# Substitutions in a minibinder against a Roadblock/LAMTOR2 protein

The target is a Roadblock/LAMTOR2 domain-containing protein from Nitrososphaeria.

Target sequence: MDFDNKDFANNHCKHIRELDPLIRFVGIANGMGTLVGTSYREQLNPLMDDDETKLYAMQAVFRAEIREDFQKNLGALNYSVGKYDKLIRATIPLKSVSESKYYILISFDVEANSIFIIENKVLKYIKLLAQE

Starting binder sequence: SKKEEVIARLNDWKDFLYEFKDSLRELKEATKKKGGPNAPEIIAIIDKDLALADMFIDGAQDFIEELEEEVEEERAERENN

Backbone model:
Amino acid sequence: MDFDNKDFANNHCKHIRELDPLIRFVGIANGMGTLVGTSYREQLNPLMDDDETKLYAMQAVFRAEIREDFQKNLGALNYSVGKYDKLIRATIPLKSVSESKYYILISFDVEANSIFIIENKVLKYIKLLAQE
Amino acid sequence: SKKEEVIARLNDWKDFLYEFKDSLRELKEATKKKGGPNAPEIIAIIDKDLALADMFIDGAQDFIEELEEEVEEERAERENN
């Protein structure tokens, strides 16, 4: 499981995005907030350009790492969701079999039932990924 | 330009991170003075977050420098064409 391999990371981003038609974008970022893979919905008119997305990824990973400060007290952080007027964003720590930390970054159409999609589709995919 | 807008937002982000570090340092000093059975745990979290902020300040500066080079390249191309 080498998410530093761009083809590997891009392929998994694509598979996650294809789990539901209401997913707009999937990215995988490392523990420094650098995107190592991405997949955009085809024919999407994106709300953010590539540079804005890189800034978002840095800030999303930082927020996730701060939230992880209380895992001793609260148990593992499973995901976080931010709902904007125009879209829904989610950050999911990838509890990888590797020593390196990664985070899945997802954008949904605003009408999506994001919690349902995460719980029933994305987290199940991640469990299969952890089995190799 | 869009790149110049992102540079400005990155600089604002760095300013926030420096202010965050200042707040953490104040909390760390207060925790040391108060003491108690949880003080070592709280200080360890603060120290981790200080290091995390430093890492992201460095990352933001690197990204700013990349964007500044791209903006200068775009300006030079317009003036030569």

Every structure and binding outcome here is a computed prediction rather than a measurement.

## 1. Phe20Asn and Leu67Glu

The starting binder is the first reference. Its Phe20, on helix 1, rests against target Phe62 and Ile66, while Leu67, on helix 2, grazes target Asp51.

The variant comes out far behind in the prediction and cannot be placed reliably on the target. Asparagine probably gives up nonpolar contact, and glutamate may repel Asp51, but the two effects cannot be separated.

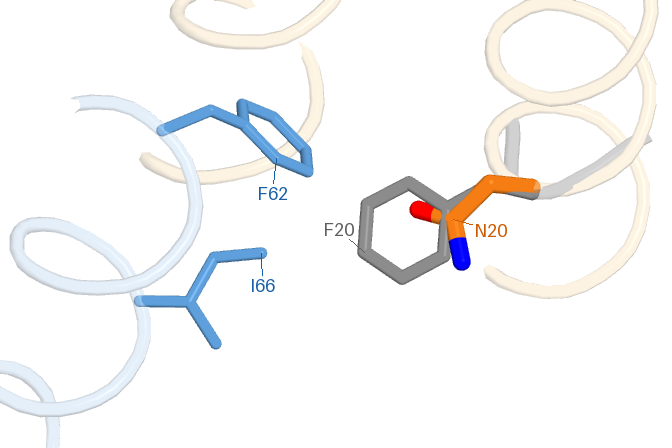
Binder Phe20Asn beside target Phe62 and Ile66, with the old side chain gray, the new one orange and target residues blue. These views use one predicted model apiece and draw its polar contacts as dashes; the text follows the consensus of the predictions, so the two can differ.

## 2. Lys48Arg, Asp49Tyr and Phe56Asn

On binder helix 2, Lys48 forms a salt bridge with target Asp69 and a hydrogen bond to the target's Glu65 backbone. Binder Asp49 touches target Ile66 near Asp69, and Phe56 nestles among target Met32, Met58, Val61 and Phe62.

This combination is predicted to be severely damaging, and no dependable complex emerges. Removing an aromatic ring from a hydrophobic pocket is a plausible cause, though either other substitution could contribute.

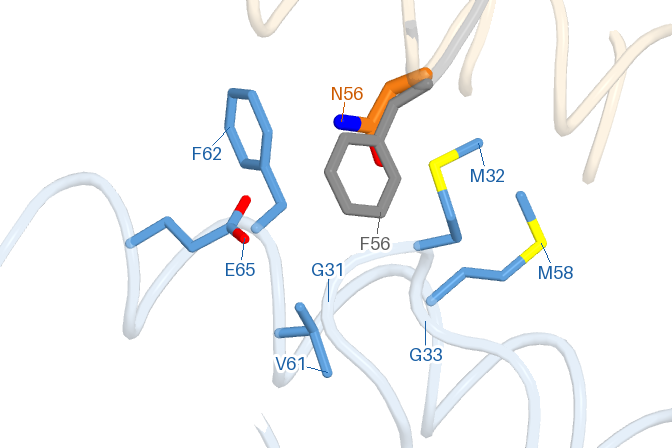
Binder Phe56Asn among target Met32, Met58, Val61 and Phe62.

## 3. Ala53Ile and Phe63Ala

Also on helix 2, binder Ala53 brushes target Phe62, and Phe63 lies against target Asp51 and Lys54.

The variant is expected to be a weaker binder. Ile53 now presses on Phe62 and binder Lys2 reaches target Asp49, but Ala63 only skims target Met58. Binder Phe20 also loses target Ile66, and binder Lys48 loses its hydrogen bond. The losses apparently outweigh the added packing.

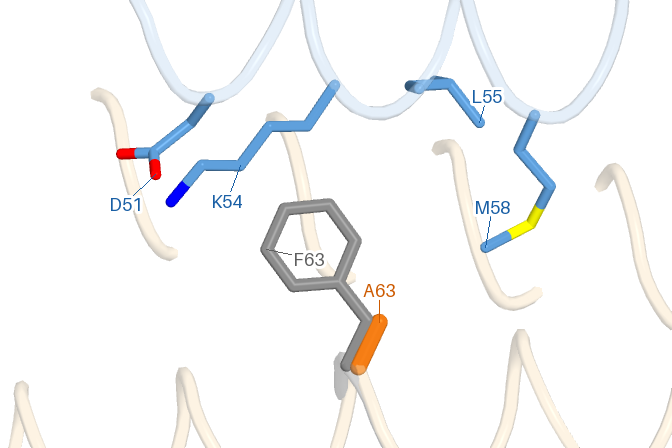
Binder Phe63Ala with target Asp51, Lys54, Leu55 and Met58.

## 4. Lys48His and Phe63His

Histidine replaces both binder Lys48, the partner of target Glu65 and Asp69, and binder Phe63, which meets target Asp51 and Lys54.

The prediction puts this pair far behind, with no trustworthy binding arrangement. Histidine is mostly uncharged at neutral pH and more polar than phenylalanine, so it may fill neither role well.

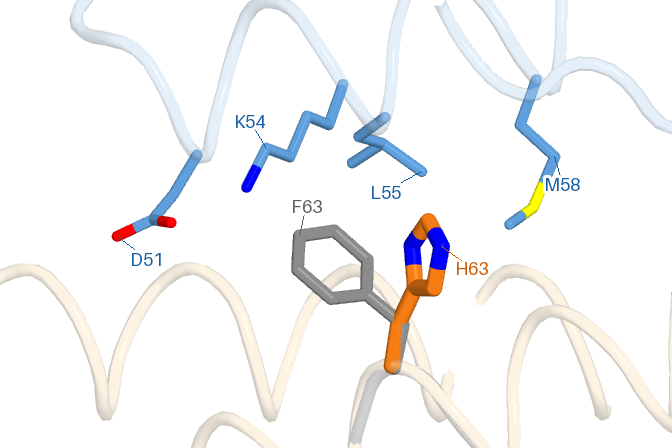
Binder Phe63His near target Asp51, Lys54, Leu55 and Met58.

## 5. Asp49Tyr

Binder Asp49 now changes alone. It contacts target Ile66 and sits close to another negative charge, target Asp69.

Tyrosine is predicted to be highly deleterious, leaving the binder's placement uncertain. Although it removes a possible repulsion, its ring may be too bulky here. This substitution could by itself account for variant 2, which therefore says little about Phe56Asn.

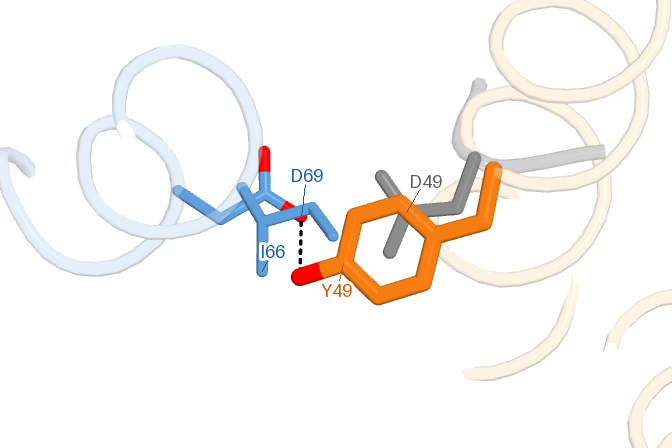
Binder Asp49Tyr beside target Ile66 and Asp69.

## 6. Lys3Tyr

Near the start of helix 1, binder Lys3 makes a salt bridge with target Asp51.

A much weaker binder is expected, and the complex cannot be modeled with confidence. Tyrosine has no positive charge, which suggests that this ion pair matters despite lying at the end of the helix.

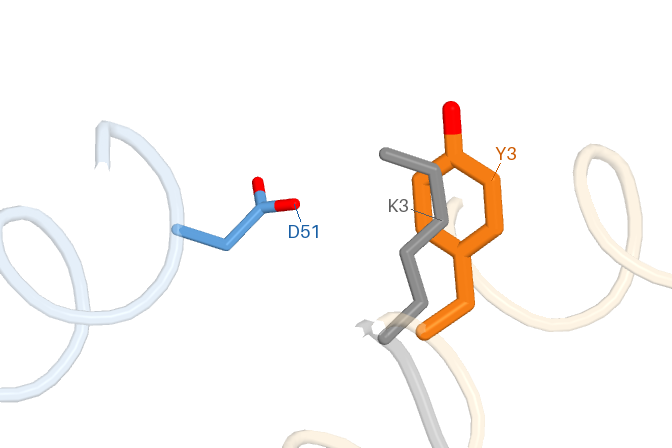
Binder Lys3Tyr next to target Asp51.

## 7. Arg9Met and Gly59Gln

Binder Arg9, on helix 1, pairs with target Glu52 and leans on target Leu55. Gly59, on helix 2, scarcely reaches target Met58.

This variant comes out ahead in the prediction and becomes the reference. Met9 gives up the salt bridge but keeps Leu55, Gln59 settles against target Met32, and binder Lys2 gains contact with target Asp49. Methionine suits a nonpolar neighbor, while glutamine offers more surface and favors a helix more than glycine does. Either could explain the gain.

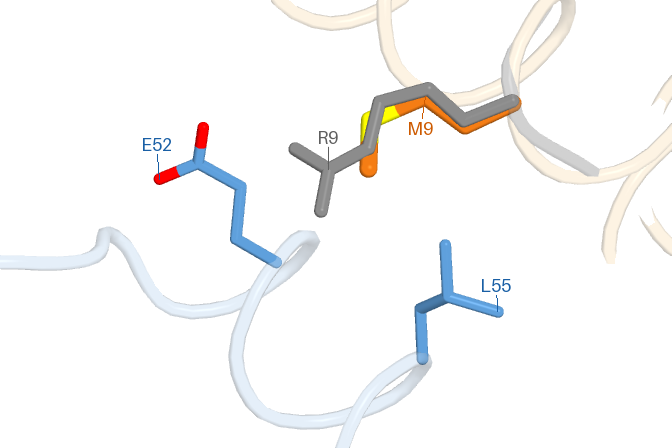
Binder Arg9Met with target Glu52 and Leu55.

## 8. Asn38Asp

Binder Asn38, at the beginning of helix 2, has no persistent contact with the target.

The substitution is predicted to be beneficial and is carried forward. Asp38 finds no target partner either, although distant binder Leu67 now sits more firmly against target Asp51. Local contacts do not explain the result; aspartate may stabilize the helix's amino-terminal end, where negative charge is generally favorable.

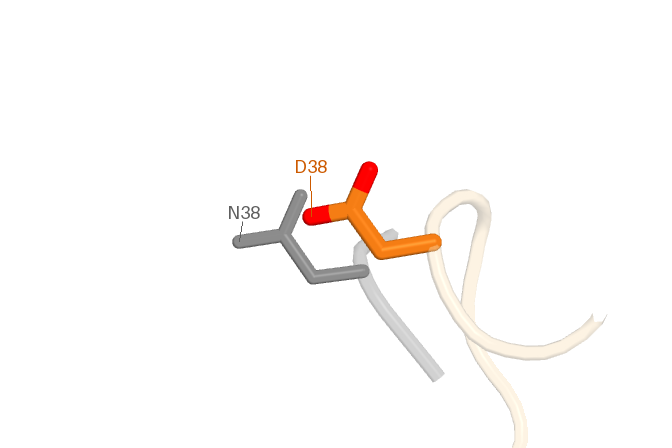
Binder Asn38Asp, with no target residue near enough to show.

## 9. Lys3Glu, Glu41Asp and Glu66Met

Binder Lys3 and Glu41 form salt bridges with target Asp51 and Lys72, respectively. Glu66, late in binder helix 2, lightly touches target Lys54.

Together they fall far behind the reference in the prediction. Asp41 preserves its bridge and Met66 remains marginal, but Glu3 puts negative charge beside Asp51, and binder Leu67 loses its packing there. The charge reversal is the likeliest cause, consistent with variant 6.

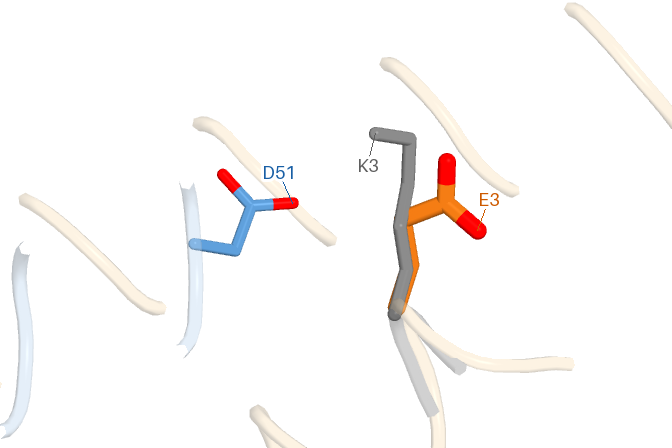
Binder Lys3Glu beside target Asp51.

## 10. Pro37Asp and Ile42Thr

Neither Pro37, in the binder's connecting loop, nor Ile42, on its second helix, engages the target consistently.

The pair is predicted to be neutral, and the reference is unchanged. The new residues also lack steady target contacts, which probably explains the tolerance.

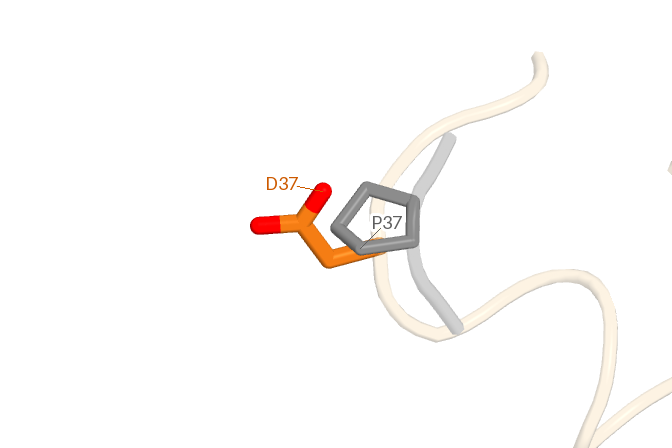
Binder Pro37Asp, with no target residue within drawing range.

## 11. Phe16Met, Asp49Tyr and Leu67Tyr

Binder Phe16, on helix 1, just reaches target Phe62. On helix 2, Asp49 meets target Ile66 near Asp69, and Leu67 rests on target Asp51.

The variant is expected to be a far weaker binder, and its position on the target is unresolved. Asp49Tyr had the same effect alone, so the other two substitutions cannot be judged.

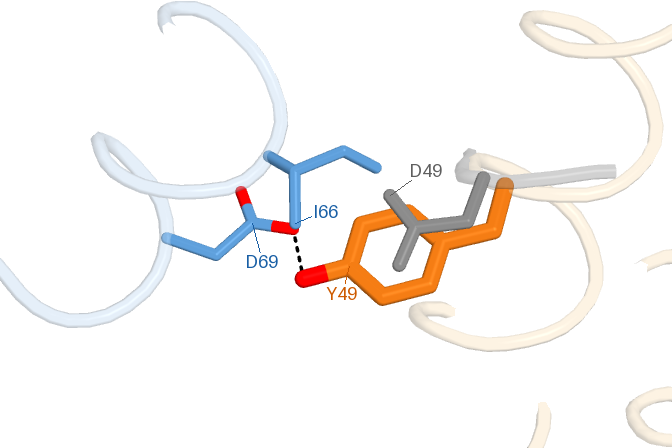
Binder Asp49Tyr with target Ile66 and Asp69.

## 12. Phe56Tyr, Ala60Pro and Leu67Tyr

Along binder helix 2, Phe56 occupies the target's Met32, Met58, Val61 and Phe62 pocket, Ala60 grazes target Met58, and Leu67 contacts target Asp51.

These substitutions are predicted to be strongly deleterious, and no reliable bound structure results. Proline within a helix breaks backbone hydrogen bonding, making it a natural suspect, but either tyrosine may also fit poorly.

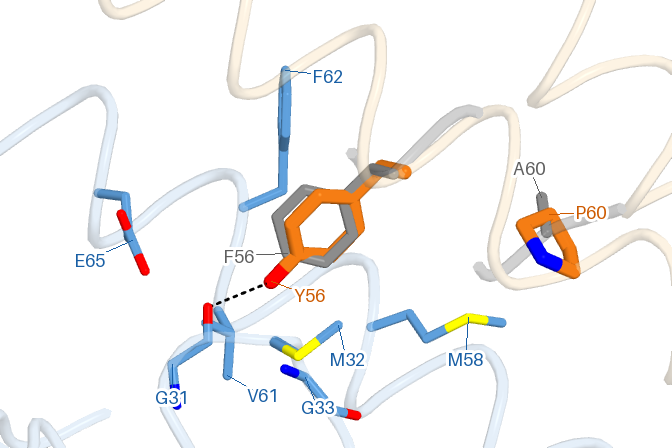
Binder Phe56Tyr and Ala60Pro near target Met32, Met58, Val61 and Phe62.

## 13. Glu5Gln, Lys21Met and Ala53Ser

In the current reference, binder Glu5 and Lys21 on helix 1 and Ala53 on helix 2 all lack lasting target contacts.

Predicted to be advantageous, the three substitutions enter the reference. Ser53 makes glancing contact with target Phe62, while Gln5 and Met21 find no regular partner. These contacts offer no clear explanation for the gain.

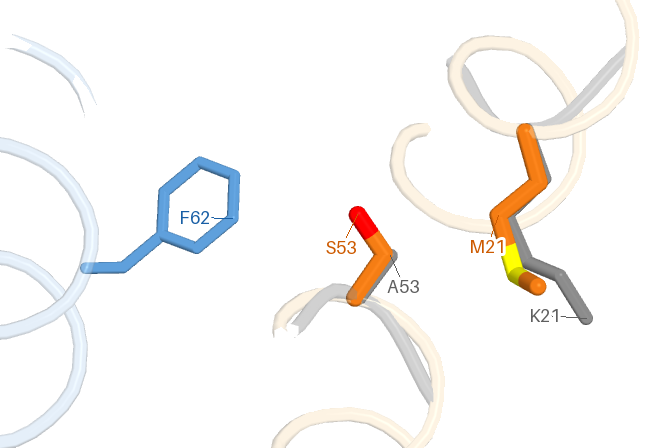
Binder Ala53Ser and Lys21Met with target Phe62.

## 14. Lys48Glu

This substitution reverses the charge of binder Lys48, which bridges to target Asp69 and donates a hydrogen bond to the backbone of target Glu65.

The variant comes out behind in the prediction. Glu48 loses both interactions and brings its negative charge close to Asp69. A new hydrogen bond from binder Gln59 to the target's Met32 backbone apparently cannot compensate.

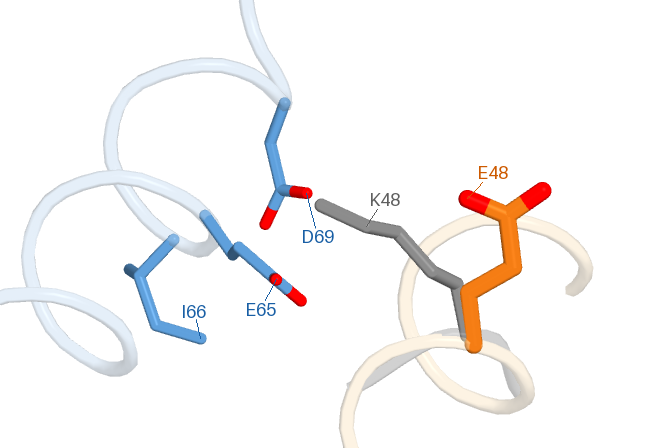
Binder Lys48Glu near target Glu65, Ile66 and Asp69.

## 15. Trp13Ser

From helix 1, binder Trp13 spreads across target Met58, Gln59 and Phe62.

Serine here is predicted to be very damaging. It retains only a faint contact with target Gln59, and binder Leu67 loses its packing against target Asp51. A small polar side chain presumably cannot replace the broad surface of the indole ring.

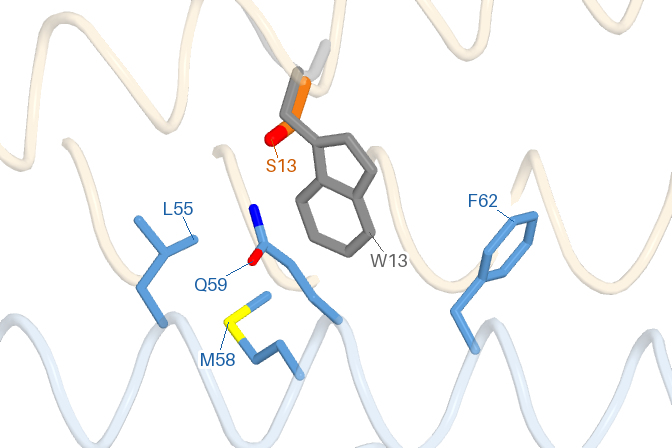
Binder Trp13Ser with target Leu55, Met58, Gln59 and Phe62.

## 16. Phe20Leu, Leu52Glu and Gln59Asn

Binder Phe20 and Leu52 cover target Phe62 and Ile66 from different helices, with Leu52 also touching target Glu65. Binder Gln59 lies against target Met32.

The prediction places the variant far behind. Leu20 hardly reaches Phe62, Glu52 trades packing for a like charge near Glu65, and Asn59 hydrogen-bonds to the Met32 backbone. Uncovering the hydrophobic patch and adding repulsion probably cost more than that bond returns.

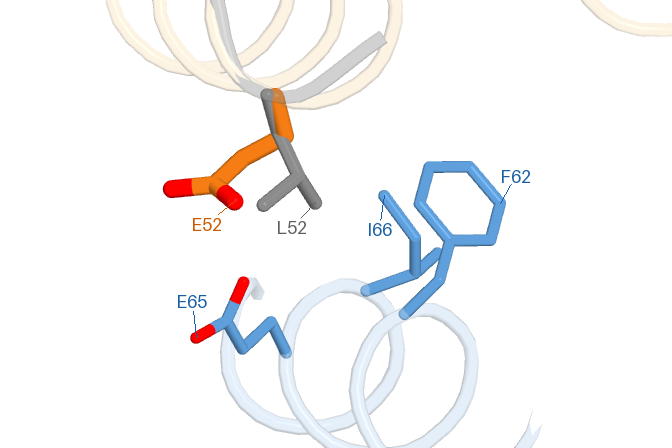
Binder Leu52Glu beside target Phe62, Glu65 and Ile66.

## 17. Phe16Met, Phe56Tyr and Ala60Tyr

Binder Phe16 and Ala60 make slight contact with target Phe62 and Met58, respectively. Binder Phe56 sits among target Met32, Gly33, Met58, Val61 and Phe62.

The result is expected to be a much weaker binder. Tyr56 hydrogen-bonds to the target backbone at Gly31, Met32 and Gly33 but no longer packs against Val61. Tyr60 presses on Met58, binder Trp13 loses that residue, and Met16 has no stable contact. The tyrosines may crowd the pocket, and new hydrogen bonds need not repay the cost of burying a hydroxyl group.

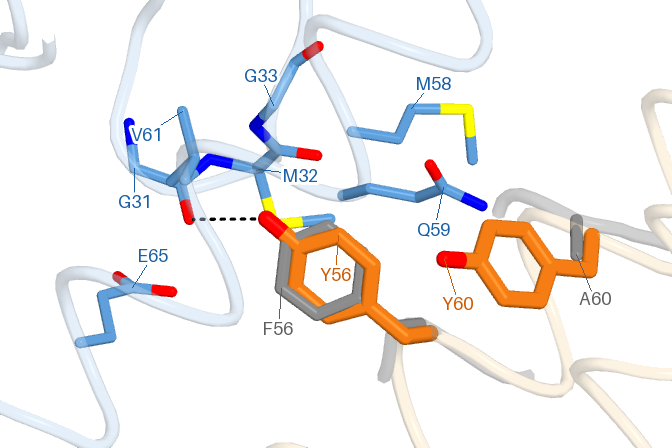
Binder Phe56Tyr and Ala60Tyr near target Gly31, Met32, Gly33, Met58 and Val61.

## 18. Leu10Ala, Phe16Trp and Lys34Ala

All three lie on binder helix 1. Leu10 contacts target Leu55, Phe16 brushes target Phe62, and Lys34 has no regular target partner.

The variant is expected to be a stronger binder and takes over as the reference. Ala10 still meets Leu55, Trp16 rests fully against Phe62, and binder Phe63 gains target Leu55 and Met58. The larger ring may improve coverage while alanine lets neighbors settle closer, though neither effect is isolated.

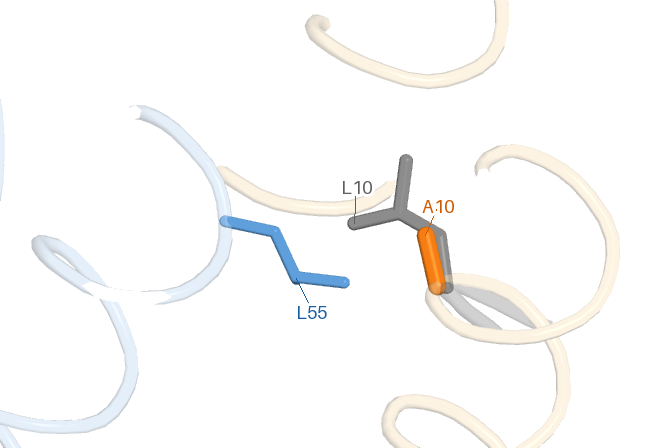
Binder Leu10Ala next to target Leu55.

## 19. Val6His, Asp49Lys and Phe63Asp

Binder Val6, on helix 1, touches target Asp51. On helix 2, Asp49 meets target Ile66 near Asp69, and Phe63 spans target Asp51, Lys54, Leu55 and Met58.

This set is predicted to be severely deleterious and yields no convincing complex. Lys49 could in principle attract Asp69, but Asp63 removes an aromatic surface and may repel Asp51. The individual effects remain unknown.

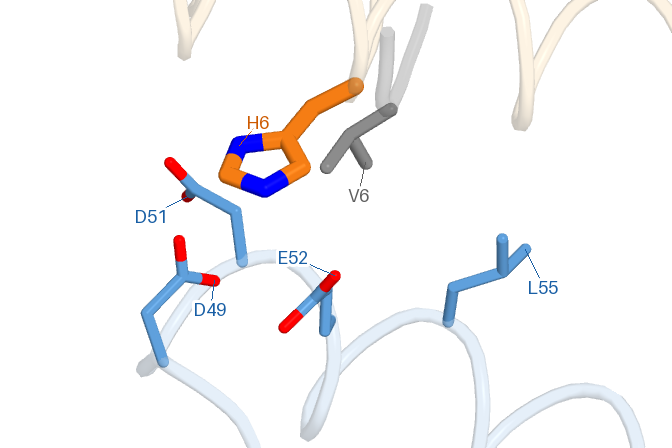
Binder Val6His with target Asp49, Asp51, Glu52 and Leu55.

## The final design and what the target favors

Variant 18 is the best design, far ahead of the start in the prediction. It carries Glu5Gln, Arg9Met, Leu10Ala, Phe16Trp, Lys21Met, Lys34Ala, Asn38Asp, Ala53Ser and Gly59Gln, and its interface is modeled with confidence.

Final binder sequence: SKKEQVIAMANDWKDWLYEFMDSLRELKEATKKAGGPDAPEIIAIIDKDLALSDMFIDQAQDFIEELEEEVEEERAERENN

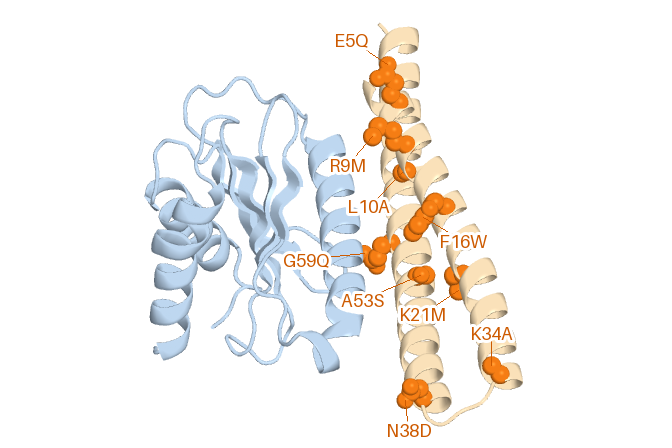
The final complex, with the target pale blue, the binder pale orange and side chains that differ from the start as orange spheres.

The predictions favor broad nonpolar coverage of target Met32, Leu55, Met58, Val61, Phe62 and Ile66. Binder Trp13, Phe20, Phe56 and Phe63 supply aromatic surfaces, supported by Leu17, Leu52 and Met55. Only Trp13 among these is tested alone. Binder Met9, Ala10, Trp16 and Gln59 also meet this surface, each arriving as part of a favorable combination.

Around that core, the predictions favor complementary charges: lysines at binder positions 3 and 48 face target Asp51 and Asp69. Binder Glu41 pairs with target Lys72, although the need for its charge is untested. Aspartate is favored at binder position 38 without any steady target contact.

The predictions argue against replacing Trp13 with a small polar residue, removing the positive charge of Lys3 or Lys48, and putting tyrosine at binder position 49. Less directly, combined substitutions warn against polar replacements in the hydrophobic core, acidic residues beside target acids, and proline or a bulky ring at binder position 60.